Side-chain replacements in a minibinder against a TIM barrel protein

The target is a xylose isomerase-like TIM barrel domain-containing protein from Chloroflexota: MLEVSLSTMWAKGRFSHMAGFTAKAKELGFTHIEANASISPQMLSELLKTTVPISSIHSPCPATSSSRGIPISSLSLSSLDESERMEAVSFTKQTIDLVASVKARAIVLHMGEVPIDLSLQARLYELHDGGYAQTKEYSQAKEELVYQRNFQALYYLDAAKKSLQEISEYSQQKGIILGLETRFHPHEIPNIDEMAELLNEVSGSLVGYWHDVGHAEVQQQLGFSLHEEWLSRFRNRIVGIHLHDVLGISDHYAPGKGDMNWEMVAKYLPPRIVKVCEIGEWNDEEQMQGVVEFLQKKGVLN

The starting design is a 78-residue minibinder: SETERVLREFKAEHPVPSSWEDDLREFIAAMLKAAHTGDRAVFSAALFREASRDFMDTPRTWKLFYAAAEAIKERFGL

This is the structural model for those sequences.
Amino acid sequence: MLEVSLSTMWAKGRFSHMAGFTAKAKELGFTHIEANASISPQMLSELLKTTVPISSIHSPCPATSSSRGIPISSLSLSSLDESERMEAVSFTKQTIDLVASVKARAIVLHMGEVPIDLSLQARLYELHDGGYAQTKEYSQAKEELVYQRNFQALYYLDAAKKSLQEISEYSQQKGIILGLETRFHPHEIPNIDEMAELLNEVSGSLVGYWHDVGHAEVQQQLGFSLHEEWLSRFRNRIVGIHLHDVLGISDHYAPGKGDMNWEMVAKYLPPRIVKVCEIGEWNDEEQMQGVVEFLQKKGVLN
Amino acid sequence: SETERVLREFKAEHPVPSSWEDDLREFIAAMLKAAHTGDRAVFSAALFREASRDFMDTPRTWKLFYAAAEAIKERFGL
């Protein structure tokens, strides 16, 4: 039986009511919805009144303000500020409660980041966009970014591990799959080695690897890791996948509209994982046509 | 308002999808608040915080919003 979700990411700015979004998603061949972190409490309420089931929720959800007066999506599970970290964990647990209440299978987590000078990231993007990725200037900029990241990485990874233990204990009690997602910013936790460490901390649990094809591809294009390595290394831990296409380092295109090696991706997918198309709202309805059929032909969907 | 003026001037030099305008407006307002402190460290901390938000969670949005922050930084001499 085909099961594939569309993320509410595509709904942004397109629909006056979420019932229109879910009707369109069904028309396009999607069977489920993933609720992303940007939907408001009102949009979530509208979504829950529709008959289209929710497969997964991208934490934290819905979008509200923290006790600090900032959006809850800005709170970091890797924060060295213990009160911030604890609040991020609290909202993650509330999102787990939401997953359970709507009978979804999974929650998707970002595990945090290591502070760096963001101009280093901007420099890499500038050089890459200019066609200079094969130059000494690029390799030097990359090395500087990695050096700055590595200077602090252990402290933030330790905080993320603490958060993961607290969250995984809670998700296990609820029987909810917890997916740790591949990230694309070089300073984000986890890189590939950190992903291995995080998954090892929670072996034997419902916690697993959530592969984001676009993020792994962007990391490959920037020269930080190989896309296939993420899949091969964690193939026995994959619990879900975000599907979208990439042109250069620009992701979230509709599958079929970029350069993704879909045959390679298909080789690693376990049966019965959660599969979600995470497609940016700038992809119009014509570009969305045939996405499900395309992925079926590529062997990504059954 | 100052936020609307900065947004309008930024859009004159950068293509901004209409679906991103509300998020960019919110981002600009936050960065202007930090810029008015005159403190480079406060501005940098605000930028790092805003960059971790879900609307900057793609390379395309990140690059555009970072460009807006740089324009504000330059305007205030930070």

The site combines target loops bearing Lys12, Phe184 and Trp282, a helix running through Leu118, Tyr125 and Asp129, and a strand around His252. All structures and binding outcomes here come from computation, and none has been measured. Replacements always refer to the binder, and each variant is built on and compared with the current lead, initially the starting design.

The first variant, D23E/L47Q/D57H, is predicted to bind far worse. Glu23 keeps the salt bridge to target Lys12, and Gln47 still rests against target Leu118. In the binder's loop, His57 trades a salt bridge with target Arg183 for hydrogen bonds to that arginine and His110. Losing the negative charge may be costly, though the replacements cannot be separated.

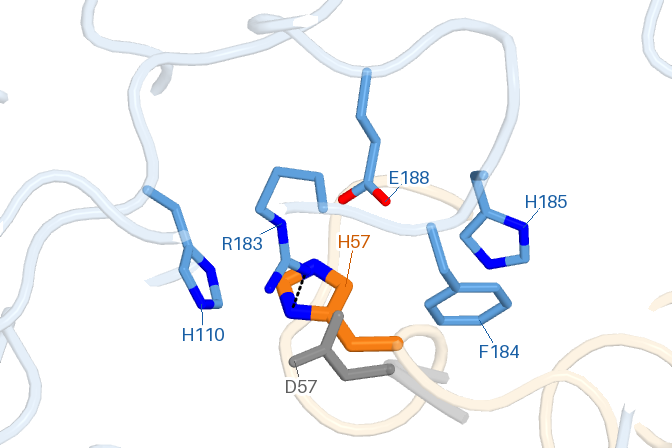
D57H near target His110 and Arg183, with the old side chain gray, the new one orange and target residues blue. Throughout, dashed lines are the polar contacts of just the one model drawn; the text follows the consensus of the predictions, so the two can differ.

With K63E/Y66K, predicted affinity decreases sharply. In the lead's fourth helix, Lys63 pairs with target Asp129, while Tyr66 covers target Leu118 and Ala122. Neither new residue can be placed reliably. Plausibly, Glu63 repels the aspartate and Lys66 suits the nonpolar patch poorly.

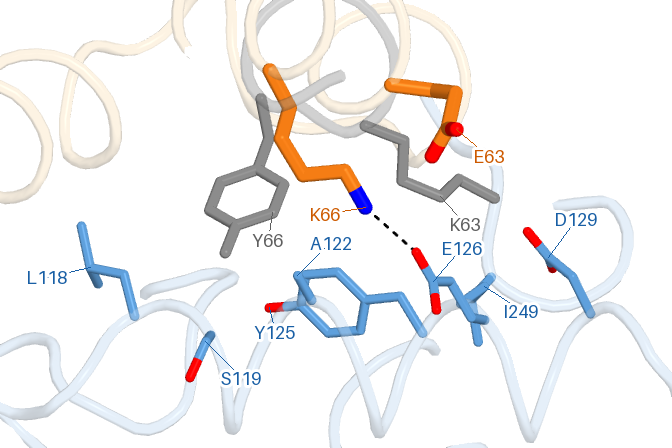
K63E and Y66K beside target Leu118, Ala122, Tyr125 and Asp129.

F48H/D57A/Y66W is a much poorer predicted binder. Phe48, in the third helix, lies against target Glu113, Pro115, Leu118 and His187, whereas His48 retains only Leu118. Ala57 gives up the Arg183 salt bridge, and Trp66 adds contact with target Ser119. Unchanged Arg49 also loses its pairing with target Glu84, so the cause is unclear.

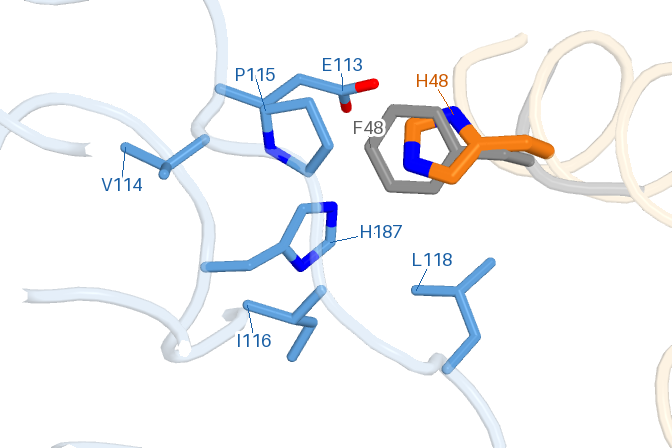
F48H near target Glu113, Pro115, Leu118 and His187.

Predicted affinity increases with D54E/P59F, which becomes the current lead. Near the start of the fourth helix, Phe59 keeps proline's contacts with target Phe184 and Ile249, leaves Val218, and reaches Tyr125, Asp129 and Ser250. Its backbone hydrogen-bonds to target Asp251. Loop residue Glu54 exchanges a hydrogen bond to target Ser38 for contact with Ala37, close to the like-charged Glu278. The ring's broader packing is the likelier benefit, although it is not tested alone.

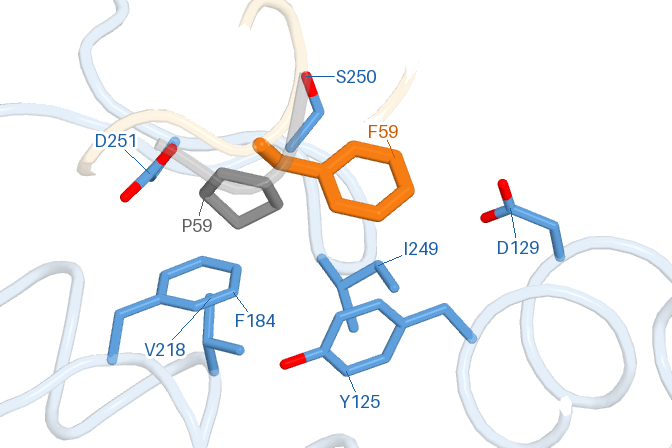
P59F among target Tyr125, Asp129, Phe184 and Ile249.

F48Y/F59Y ranks about level with the lead, which stays in place. Both rings keep most or all of their packing. Tyr48 adds a hydrogen bond to the backbone of target Ile116, and Tyr59 adds one to target Asp129. These bonds may only repay the cost of taking the hydroxyls out of water.

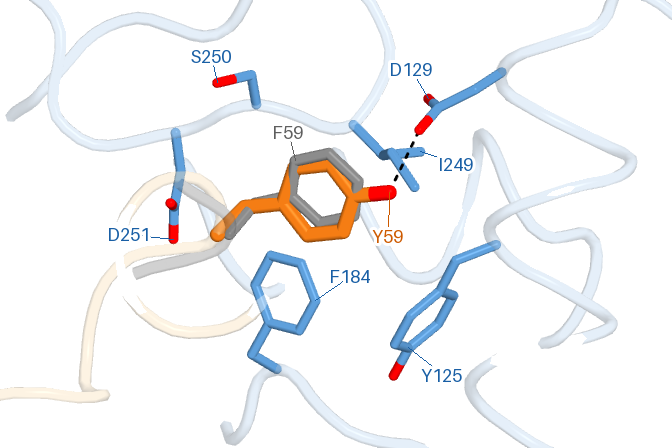
F59Y with target Tyr125, Asp129 and Phe184.

D23N/R53Q/E54K also leaves predicted affinity essentially unchanged. Asn23 holds target Lys12 through a hydrogen bond instead of a salt bridge, and Gln53 lies on target Pro71 as arginine did. Lys54 turns the like-charge approach to target Glu278 into a salt bridge. Either these charges matter little or their effects cancel.

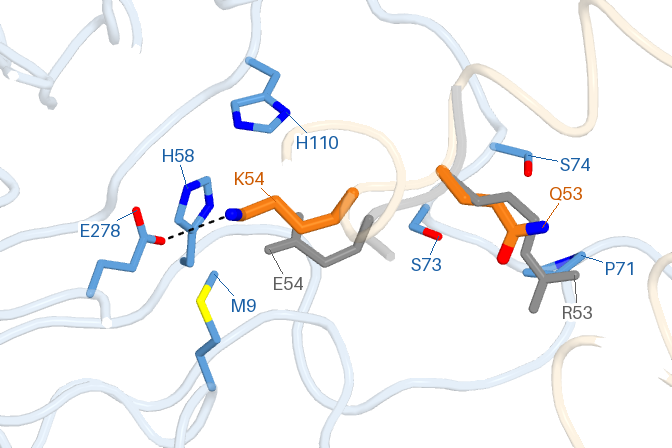
R53Q and E54K near target Pro71, His110 and Glu278.

R49F/R60H is expected to be a far weaker binder. From the third helix, Arg49 packs against target Ile70 and Ser74, hydrogen-bonds to the Ser74 backbone and pairs with Glu84. Phe49 only grazes Ser74. His60 keeps contact with target Trp282 and gains a hydrogen bond to Tyr253, so the lost arginine network at 49 is the more obvious suspect.

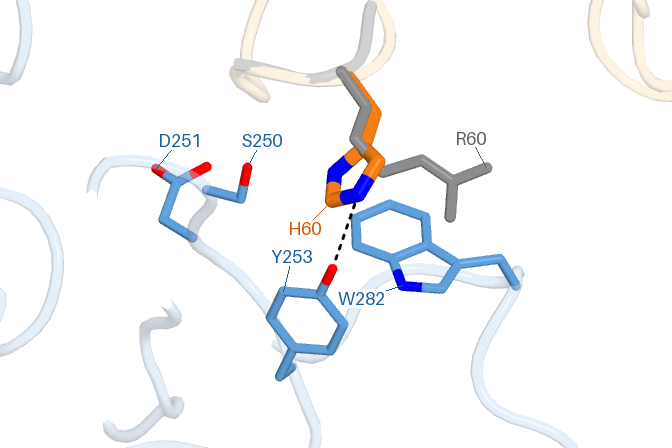
R60H beside target Tyr253 and Trp282.

F48V/T58S is predicted to bind about as well as the lead. Of the target residues under the phenyl ring, Val48 keeps only Pro115 and Leu118. In the loop, Ser58 merely brushes target His252 and Trp282, where threonine packed. Meanwhile, binder Arg53 and Glu54 gain hydrogen bonds to target Ser73 and Ala37, respectively, which may compensate.

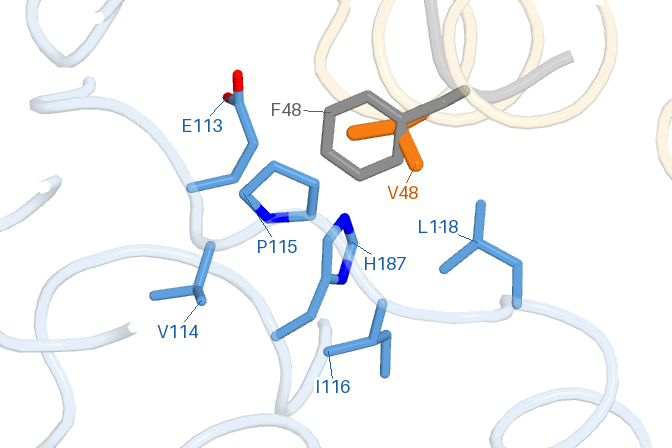
F48V facing target Pro115 and Leu118.

D57L/Y66K ranks lower. Leu57 cannot pair with target Arg183 and makes only glancing contacts in these polar surroundings. Lys66 scarcely reaches target Ala122, on which tyrosine rested. Both positions have changed in earlier, poorer variants, and either could be responsible.

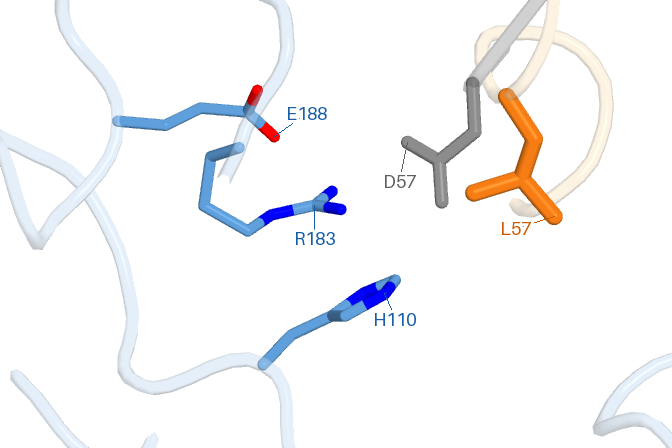
D57L near target His110, Arg183 and Glu188.

Predicted affinity holds steady with D23E/D57E. The longer acids preserve the salt bridges to target Lys12 and Arg183, and Glu57 adds contact with target Met9. Charge seems more important than length at 57. The tolerance of Glu23 also suggests that the first variant's drop came from L47Q or D57H.

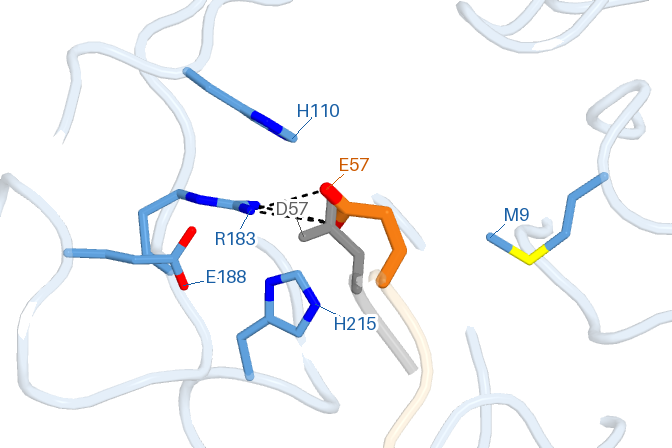
D57E with target Met9 and Arg183.

E54L/F59Q is a poorer predicted binder. Leu54 loses target Ala37 and finds no lasting partner. Gln59 keeps most of phenylalanine's neighbors, apart from target Asp129, but a flexible amide probably fits against target Tyr125, Phe184 and Ile249 less well than a flat ring. Either replacement could contribute.

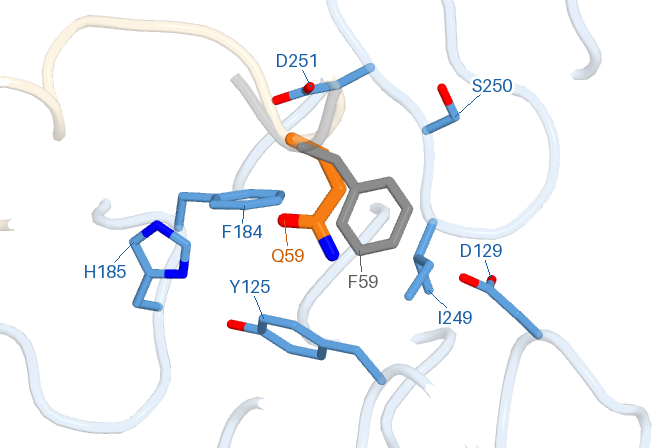
F59Q among target Tyr125, Phe184 and Ile249.

E13R/A41E/F59Y ranks higher and becomes the current lead. Positions 13 and 41, in the first and third helices, have no stable target contact before or after. Tyr59 again hydrogen-bonds to target Asp129, while binder Asp57 loses its Arg183 salt bridge and bonds through its backbone to target His252. Since F59Y brought no gain alongside F48Y, the contacts do not settle why this combination helps.

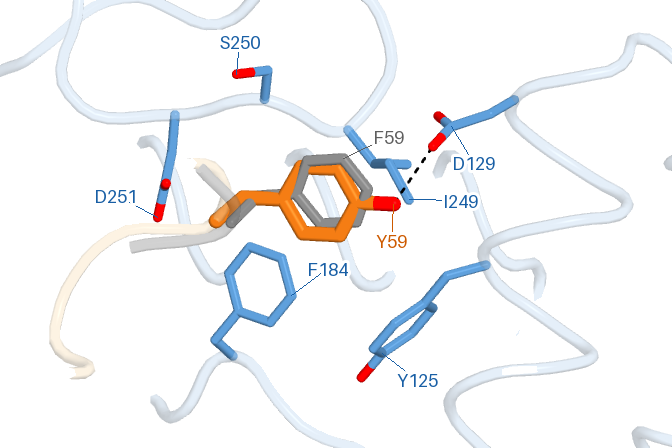
F59Y beside target Asp129, Ile249 and Asp251.

With F48I/R49E, predicted affinity decreases. Ile48 retains target Pro115 and Leu118, just as the tolerated valine did. Glu49 still touches target Ile70 but loses the salt bridge to Glu84, whose charge it now shares. That reversal is the likelier cause.

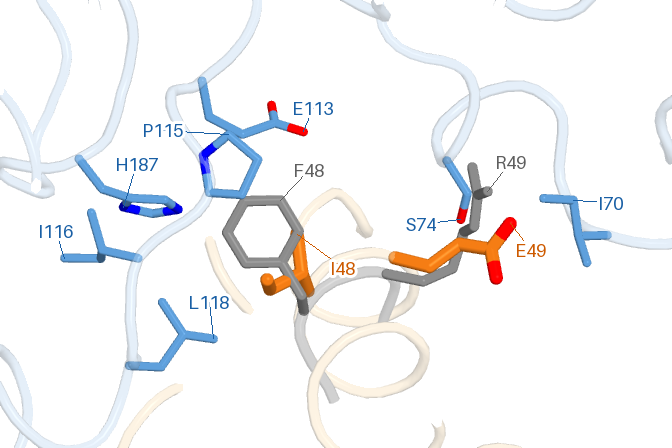
F48I and R49E near target Ile70, Ser74, Pro115 and Leu118.

F48A/E54D/T58D ranks much the same as the lead. Ala48 gives up nearly all the ring's packing, and Asp54 keeps target Ala37 but loses Ser38 and a hydrogen bond to Ser73. Asp58 gains a hydrogen bond to target His252, although it sits near the like-charged Asp251. Phe48 appears less necessary than its broad contact would suggest.

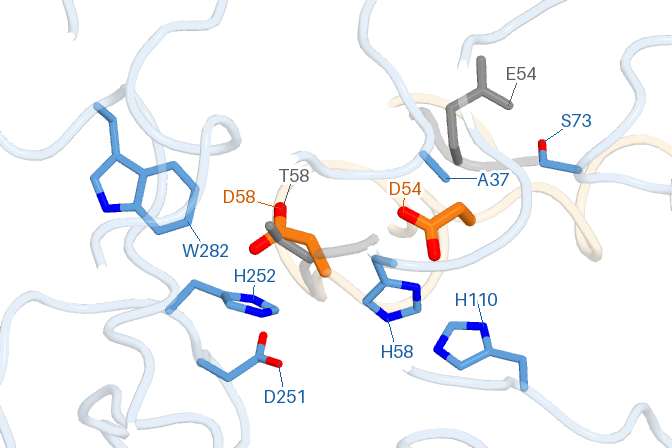
E54D and T58D near target Ala37, Ser73, Asp251 and His252.

R49W/E54D/K63V is predicted to bind worse. Trp49 only skims target Ser74 and Glu113, abandoning the arginine's network, and Val63 loses the salt bridge to target Asp129. Asp54 makes little contact, but it was tolerated in the preceding variant, which points toward the two lost positive charges.

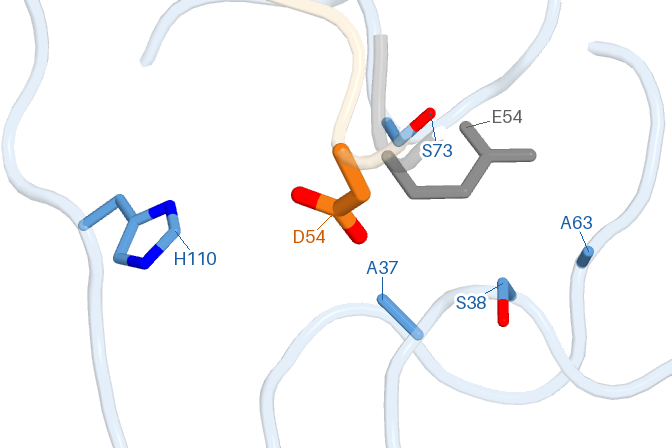
E54D near target Ala37, Ser38 and Ser73.

The best design overall carries E13R/A41E/D54E/P59Y and is expected to be a stronger binder than the start, with a confidently modelled interface: SETERVLREFKARHPVPSSWEDDLREFIAAMLKAAHTGDREVFSAALFREASREFMDTYRTWKLFYAAAEAIKERFGL

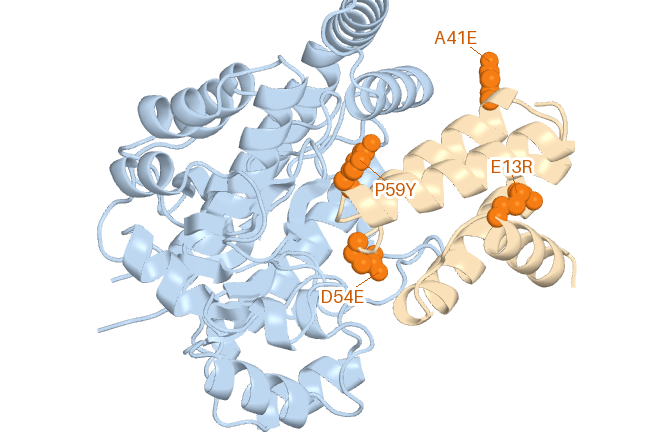
The final complex, with the target pale blue, the binder pale orange and side chains that differ from the start as orange spheres.

For this target, the predictions favor an aromatic ring at binder position 59, set among target Tyr125, Phe184 and Ile249. They also favor Arg49 facing target Ser74 and Glu84, Lys63 facing target Asp129, and Tyr66 over target Ala122. Position 57 does best with an acid, even though its salt bridge is absent from the final model. Binder Ser19 and Trp20 at target Glu281, and Trp62 at target Tyr125 and His185, also form part of the interface but were never varied.

Positions 23, 48, 53, 54 and 58 accept several side chains with little predicted change. The choices to avoid are aromatic or acidic residues at 49, uncharged residues at 57, glutamine at 59, loss of the positive charge at 63 and lysine at 66. Each of these preferences is inferred from variants with several replacements, so its individual weight remains uncertain.